Researcher: How does a nanobody grip a site that offers an exposed strand edge beside a helix, with charged and greasy side chains intermixed? The target is the ribosomal processing cysteine protease Prp from a Tissierellia bacterium.

Target sequence: MIKVVFEQEDDYILAFSSKGHAGLAAEGEDIVCAAVSALLFSVVNTLDHYRAMIDLRMSDKGYLRCEIKEGHRDKEIQAILQVAKVGIDSIVQEYSQYISVVVIDRRIMSC

Starting nanobody: QVQLVESGGGLVQAGGSLRLSCAASGRIDSDYTMGWFRQAPGKEREFVAAIRLRGNYEYYADSVKGRFTISRDNAKNTVYLQMNSLKPEDTAVYYCAAIRTKEPGPFRPDEYDYWGQGTQVTVSS

Computed backbone of the complex, before any changes:
Amino acid sequence: MIKVVFEQEDDYILAFSSKGHAGLAAEGEDIVCAAVSALLFSVVNTLDHYRAMIDLRMSDKGYLRCEIKEGHRDKEIQAILQVAKVGIDSIVQEYSQYISVVVIDRRIMSC
Amino acid sequence: QVQLVESGGGLVQAGGSLRLSCAASGRIDSDYTMGWFRQAPGKEREFVAAIRLRGNYEYYADSVKGRFTISRDNAKNTVYLQMNSLKPEDTAVYYCAAIRTKEPGPFRPDEYDYWGQGTQVTVSS
């Protein structure tokens, strides 16, 4: 199963991560892995093209984490991040048995 | 036109730590990615970790994620691999490598243009 996490502050996305690409051998999951990968790599590459200040960590087995270090509240940066969120939500609606999404509010977690 | 020199290898007990260094010289700039591969006897060279020389883009083999940390010091043109919680299966010759940055992450050895001579890491049980 693929797990995608979005982290927010005040309804602004500042990070996203994905696990479960590597080792997903079930039928159906290959299609979902491909869709998630194409979407998230496109988002990361677009953020890089716009010179966003990001921290990126990836593994060869499908782990990915992208965090915006500065300027995540810029209108253009949020639009790019919303492509990831909207796209993942759409995939979840069609393939809910293969993928889950969680949204975390960073301010609540810091208590 | 890029030269890479590894250092910091050696013998360490399981559970121990070691820090590898790779000093780069020649025509290398922020458009490069530097990384580490390893090769155990009788096995193929495998990816360990890589870092872009611009930004904060880090890549890890899943087998070392959480135990190894890659970092850089651009003033010294040097990349470091901090290896913690070492296991006997981490025993290998570790090679530094460099490539002009491509997307997504460069996990394959045949993508890299420049290589160091290697440094031995031996983890005793």
């Amino acid at each position: 199963m693929i797990k995608v996490v979005f982290e927010q502050e005040d309804d602004y996305i500042l990070a996203f991560s994905s696990k479960g690409h590597a080792g997903l051998a079930a039928e159906g999951e290959d299609i979902v892995c491909a869709a998630v990968s194409a979407l998230l790599f496109s988002v990361v590459n677009t953020l890089d093209h716009y010179r966003a200040m990001i921290d990126l960590r990836m593994s060869d087995k499908g782990y990915l984490r992208c965090e915006i270090k500065e300027g995540h509240r810029d209108k253009e940066i949020q639009a790019i991040l919303q492509v990831a969120k909207v796209g993942i939500d759409s995939i979840v609606q069609e393939y809910s048995q293969y993928i889950s999404v969680v949204v975390i509010d960073r301010r609540i977690m810091s208590c | 036109q890029v030269q890479l020199v590894e250092s910091g290898g050696g013998l360490v007990q399981a559970g121990g730590s070691l820090r590898l260094s790779c000093a780069a010289s020649g025509r290398i700039d922020s458009d490069y990615t530097m990384g580490w591969f390893r090769q155990a006897p009788g096995k193929e060279r495998e990816f360990v970790a890589a870092i872009r020389l611009r930004g904060n883009y880090e890549y890890y083999a899943d087998s070392v994620k959480g135990r190894f940390t890659i970092s850089r010091d651009n003033a010294k043109n040097t990349v470091y691999l901090q290896m913690n919680s070492l296991k006997p299966e981490d025993t290998a010759v570790y090679y530094c490598a460099a490539i002009r940055t491509k997307e997504p992450g460069p996990f394959r050895p045949d993508e890299y243009d420049y290589w160091g001579q290697g440094t031995q890491v031996t983890v005793s049980s």

Modeller: All structures and binding outcomes here are model predictions, not measurements. Numbering runs sequentially along each chain, with no antibody scheme. The binder's CDR2 and adjoining framework pair backbone to backbone with target L56, M58 and D60. Binder R52 and R54 form salt bridges with D48 on the target helix, while CDR3 reaches target F41, N45 and M58. Each mutation is in the binder and is judged against the working design, the best so far.

Researcher: If R54->Y were built, would it beat the starting design?

Modeller: Probably not; predicted binding falls far short. This CDR2 arginine pairs with target D48, and tyrosine cannot supply its charge. That may be the cause, but the mutant has no reliable pose to inspect.

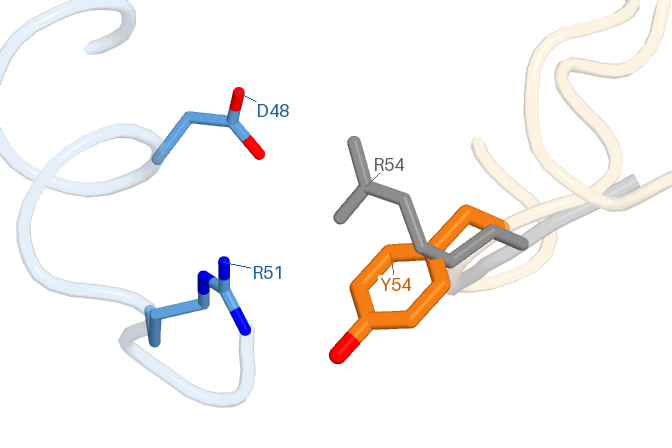
R54->Y overlaid on the earlier pose near target D48 and R51, with the old side chain gray, the new one orange and target residues blue. Only one of the repeated predictions is pictured each time, with dashes for its possible hydrogen bonds; the discussion ignores those that don't recur across predictions.

Researcher: True or false: E58->F would boost affinity.

Modeller: True, predicted affinity rises, and this becomes the working design. The CDR2 position keeps its backbone hydrogen bonds to target L56 and M58, but trades a salt bridge with target R57 for packing against it. An aromatic face lying on arginine may be worth more than an exposed ion pair. Binder E103 also gains a hydrogen bond to target N45.

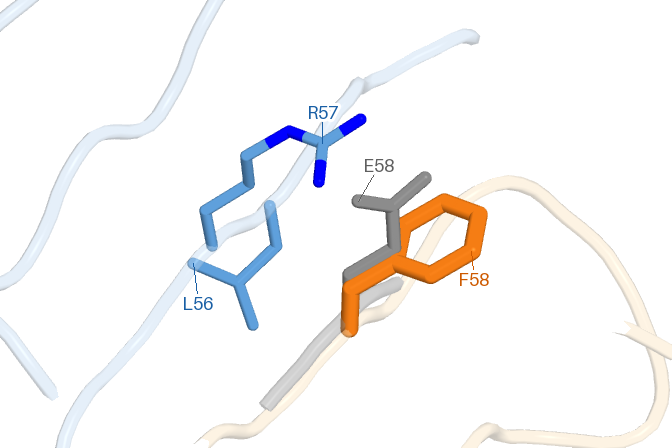
E58->F beside target L56 and R57.

Researcher: What happens to binding with F58->H?

Modeller: It drops sharply in the prediction. The backbone bonds survive, but the smaller, more polar ring no longer rests on target R57, and binder E103 loses its packing against target N45. Aromaticity alone seems insufficient.

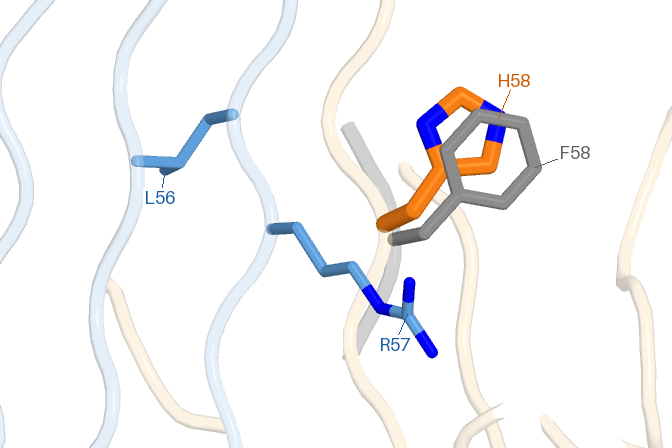
F58->H beside target L56 and R57.

Researcher: Would G105->D be a step backward?

Modeller: Yes, a large one by the model. This CDR3 glycine only grazes target M58. Aspartate finds no lasting partner, and binder E103 loses hold of target N45, suggesting that the loop is disturbed.

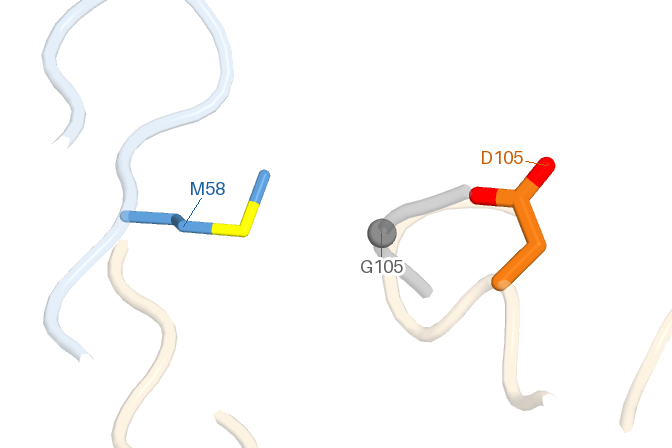
G105->D near target M58.

Researcher: Would R52->K/F107->I outdo the working design?

Modeller: Probably not; computed binding is far weaker, with no dependable pose. Lysine keeps the charge facing target D48 but lacks arginine's broad hydrogen-bonding head. Isoleucine replaces the CDR3 ring lying across target M58, S59 and D60. Either could be responsible.

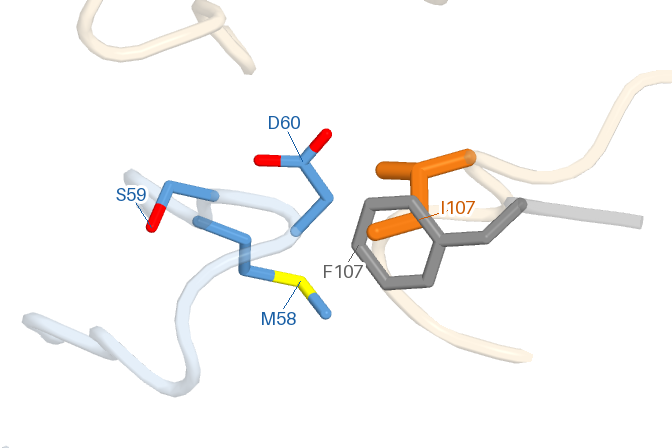
F107->I with target M58, S59 and D60.

Researcher: True or false: R52->P/F58->Q/Y59->F would raise affinity.

Modeller: False; predicted affinity plunges, and the model cannot settle on a placement. The mutant removes a salt bridge to target D48, the ring on target R57, and the hydroxyl of a CDR2 tyrosine that touches target L56 and M58. Their effects cannot be separated.

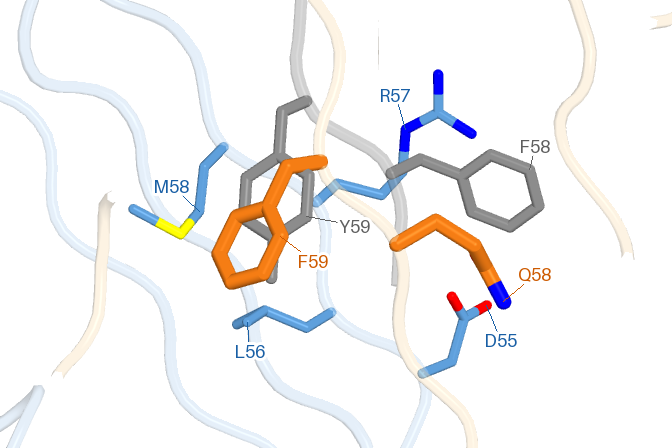
Y59->F and F58->Q along target D55, L56, R57 and M58.

Researcher: How does binding respond to Y59->E/G105->A/F107->Y?

Modeller: It is expected to fall steeply. All three positions border target M58. Putting a carboxylate against that greasy surface is a plausible culprit, though the pose is too uncertain to clear the added methyl or hydroxyl.

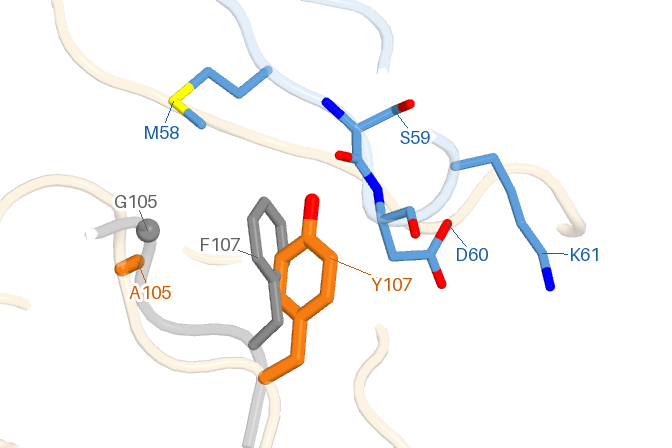
F107->Y and G105->A overlaid on the earlier pose near target M58, S59, D60 and K61.

Researcher: Is F58->T/E103->Y/F107->L a setback?

Modeller: Yes, modelled binding is much worse, and no trustworthy pose emerges. The rings against target R57 and M58 both shrink to nonaromatic side chains, while the CDR3 glutamate bonded to target N45 becomes bulky. No single mutation can be blamed.

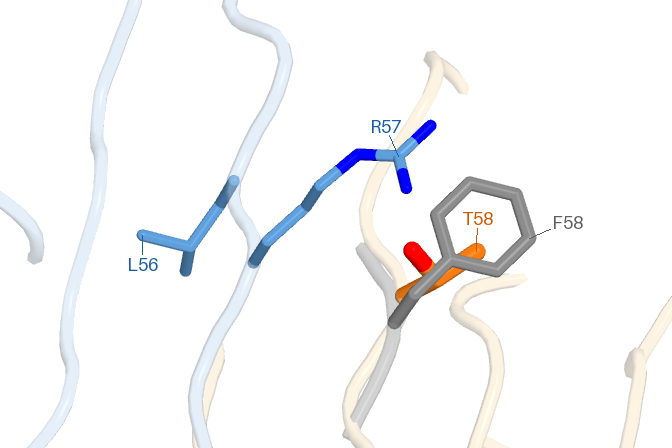
F58->T beside target L56 and R57.

Researcher: Suppose Y57->R/G105->A were made. Would it bind better?

Modeller: Probably not; it is predicted to bind less well. In CDR2, the tyrosine hydrogen-bonds to target D48 and leans on I54 and L56. Arginine makes a salt bridge with D48, bonds to N45 and keeps L56, but leaves I54. Alanine makes no stable contact, and binder N56, Y59 and E103 each shed an interaction. The new ion pair apparently cannot offset the combined losses.

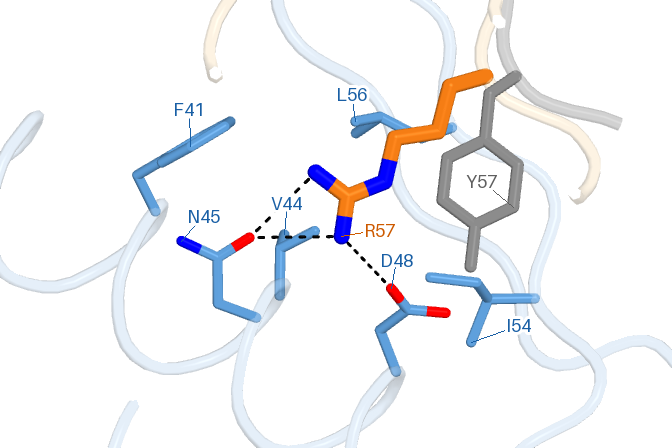
Y57->R among target F41, V44, N45, D48, I54 and L56.

Researcher: True or false: Y59->H would strengthen binding.

Modeller: False; the prediction is far weaker, without a credible pose. Tyrosine covers target L56 and M58, and I infer that histidine is too small or too polar for that hydrophobic patch.

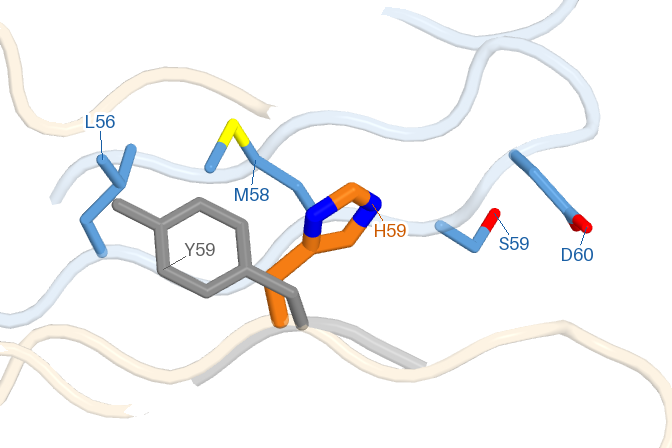
Y59->H near target L56, M58, S59 and D60.

Researcher: What does T101->Y/E103->S do to binding?

Modeller: Predicted binding increases, and both CDR3 mutations join the working design. Threonine had no regular partner, whereas tyrosine reaches target N45 with a hydrogen bond. Serine keeps position 103's bond to N45 but gives up its packing. Removing a negative charge near target D48 might help too, though neither mutation is tested alone.

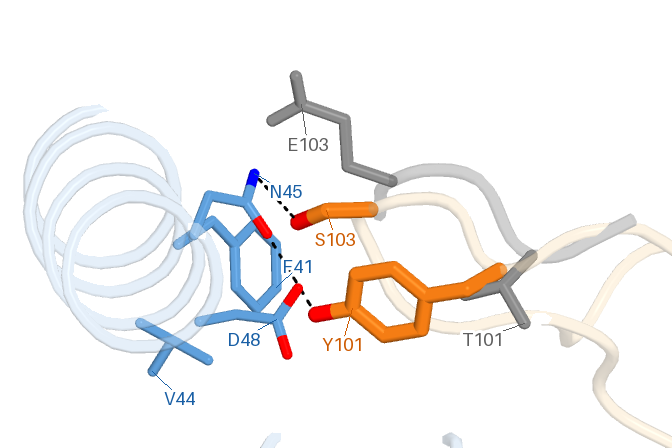
E103->S and T101->Y by target F41, V44, N45 and D48.

Researcher: Would Y57->H lose ground?

Modeller: Yes, computed binding worsens. Histidine still touches target I54 and L56 but makes no hydrogen bond to D48. The cost could be that bond or a more polar ring on greasy neighbours; this mutant cannot distinguish them.

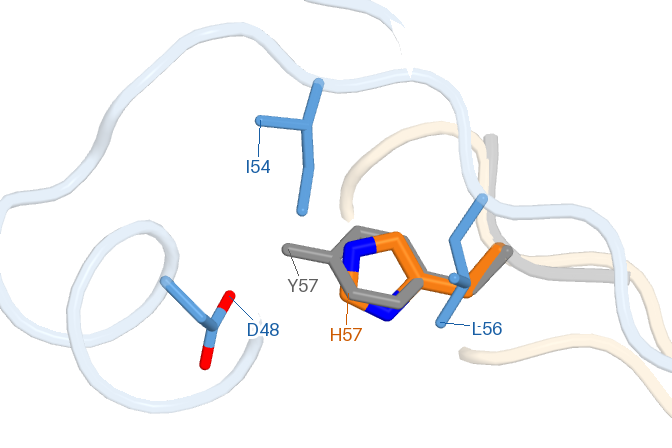
Y57->H with target D48, I54 and L56.

Researcher: Would a Y57->F/P104->G/F107->W mutant beat the working design?

Modeller: Most likely yes, the model says, so all three carry forward. Binder F57 nestles against target V44, D48, I54 and L56, so the hydroxyl's bond to D48 is dispensable in this combination. W107 spreads a larger ring over target M58, S59 and D60. G104 merely brushes target F41, where proline sat firmly. Binder Y59 loses target L56, and S103 exchanges its N45 bond for contact with F41. Better hydrophobic fit may explain the gain, but the credit is shared.

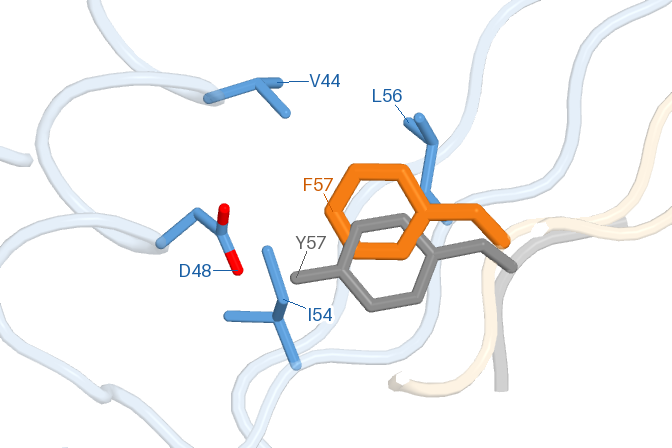
Y57->F among target V44, D48, I54 and L56.

Researcher: True or false: N56->F would improve affinity.

Modeller: False; modelled affinity drops a long way. This CDR2 position retains its backbone bond to target L56, and the ring touches target D55 and K69. But asparagine's hydrogen bond to D55 disappears, and binder F57 slips off target V44. Although binder Y59 and S103 regain their earlier contacts, this charged spot seems to prefer a polar partner.

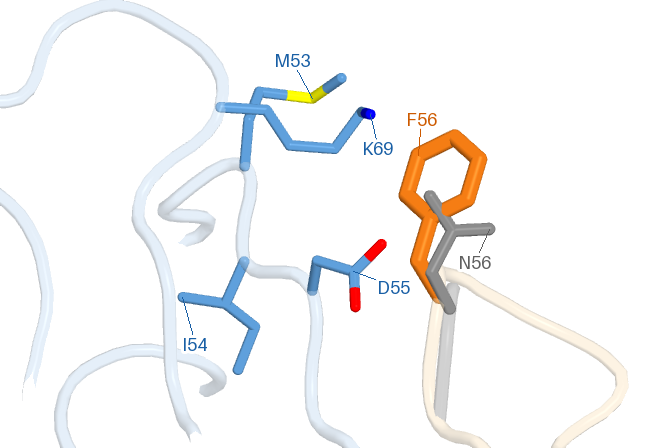
N56->F near target M53, I54, D55 and K69.

Researcher: Introduce Y101->D/G104->Y/G105->Y, and what happens?

Modeller: Predicted binding decreases greatly. Both new tyrosines lie against target F41, and Y104 bonds to target N45. However, aspartate loses position 101's bond to N45, and binder N56 loses its bond to target D55. Added contacts may not repay reshaping a glycine-rich loop.

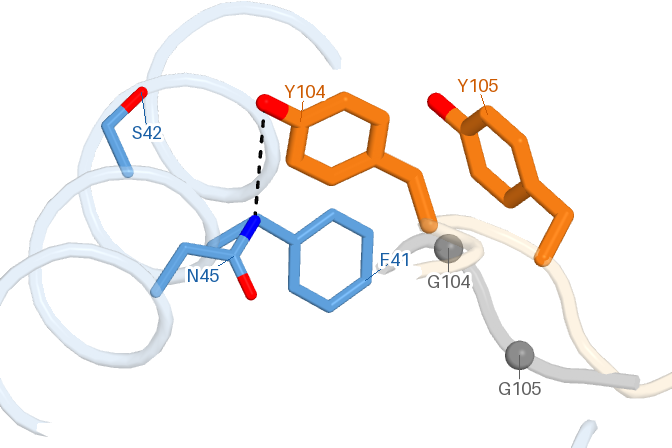
G104->Y and G105->Y by target F41, S42 and N45.

Researcher: Is F57->K/Y59->M/S103->Y a step back?

Modeller: Yes, a big predicted one, with the binding position unresolved. Lysine brings charge among target V44, I54 and L56, methionine replaces the ring on target M58, and tyrosine adds bulk beside target F41. Any of these might hurt.

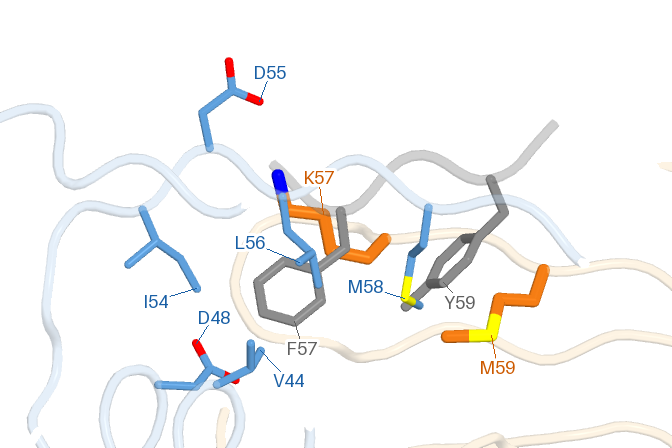
F57->K and Y59->M with target V44, D48, I54, D55, L56 and M58.

Researcher: Would F58->T alone come out ahead?

Modeller: Probably not; expected binding is weaker. Threonine suits strands and preserves the backbone bonds, but loses contact with target R57. Binder Y60 now touches that arginine, apparently without making up for it. As with histidine, this suggests that phenylalanine's side chain matters.

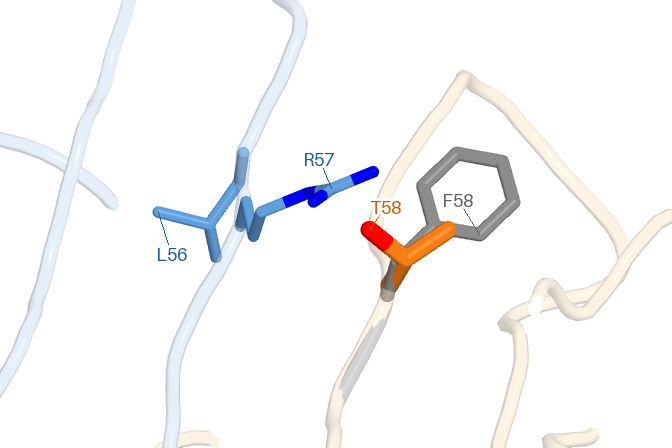
F58->T beside target L56 and R57.

Researcher: True or false: N56->V/S103->Y/W107->H would tighten binding.

Modeller: False; computed binding is far poorer, and no pose is convincing. Valine cannot hydrogen-bond to target D55 through its side chain, tyrosine may crowd target F41, and histidine offers target M58 less surface. Which matters most is unclear.

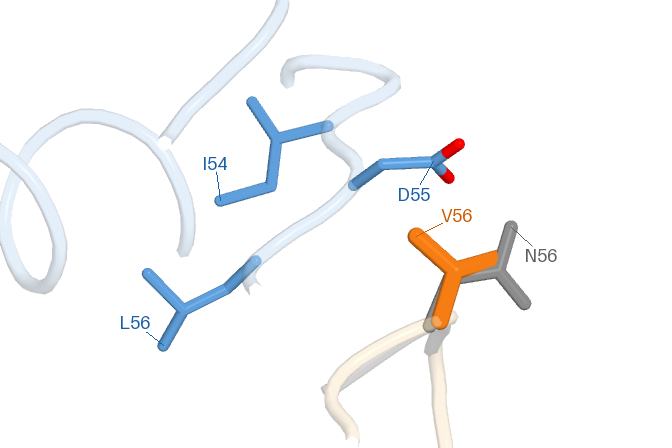
N56->V overlaid on the earlier pose near target I54, D55 and L56.

Researcher: And how does G105->R affect binding?

Modeller: It falls heavily in the prediction. Where glycine skimmed target M58, arginine reaches target F41. Binder Y59 regains target L56, but F57 loses target V44. Since both charges fare badly here, the loop may need glycine's small size or backbone freedom.

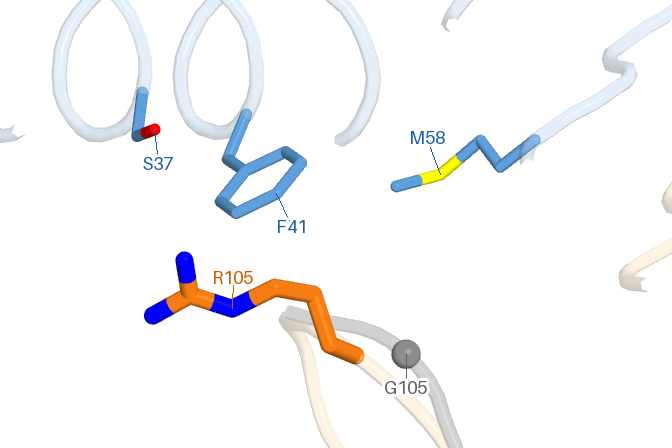
G105->R near target S37, F41 and M58.

Researcher: Which design is best overall?

Modeller: The one carrying Y57->F/E58->F/T101->Y/E103->S/P104->G/F107->W. It is predicted to bind far better than the start, with a confidently modelled interface.

Final sequence: QVQLVESGGGLVQAGGSLRLSCAASGRIDSDYTMGWFRQAPGKEREFVAAIRLRGNFFYYADSVKGRFTISRDNAKNTVYLQMNSLKPEDTAVYYCAAIRYKSGGPWRPDEYDYWGQGTQVTVSS

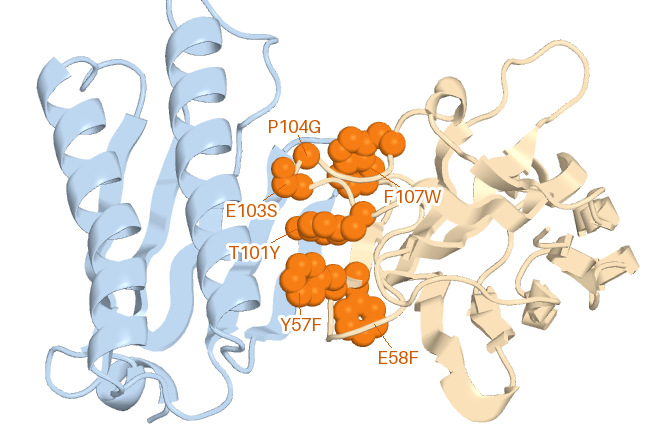
The final complex, with the target pale blue, the binder pale orange and side chains that differ from the start as orange spheres.

Researcher: So what does this target want from a binder?

Modeller: The predictions favor backbone pairing from binder positions 56, 58 and 60 to target L56, M58 and D60, flanked by large rings: F58 on target R57, and Y59 and W107 on target M58. They favor keeping R52 and R54 at target D48, and N56 at target D55. The best design also has F57 between helix and strand, Y101 bonded to target N45, and small residues at 103 and 104, though these, like W107, arrived in combinations. The predictions argue against histidine at 57 through 59, replacing G105, and trading the polar anchors at 54 and 56 for aromatic bulk.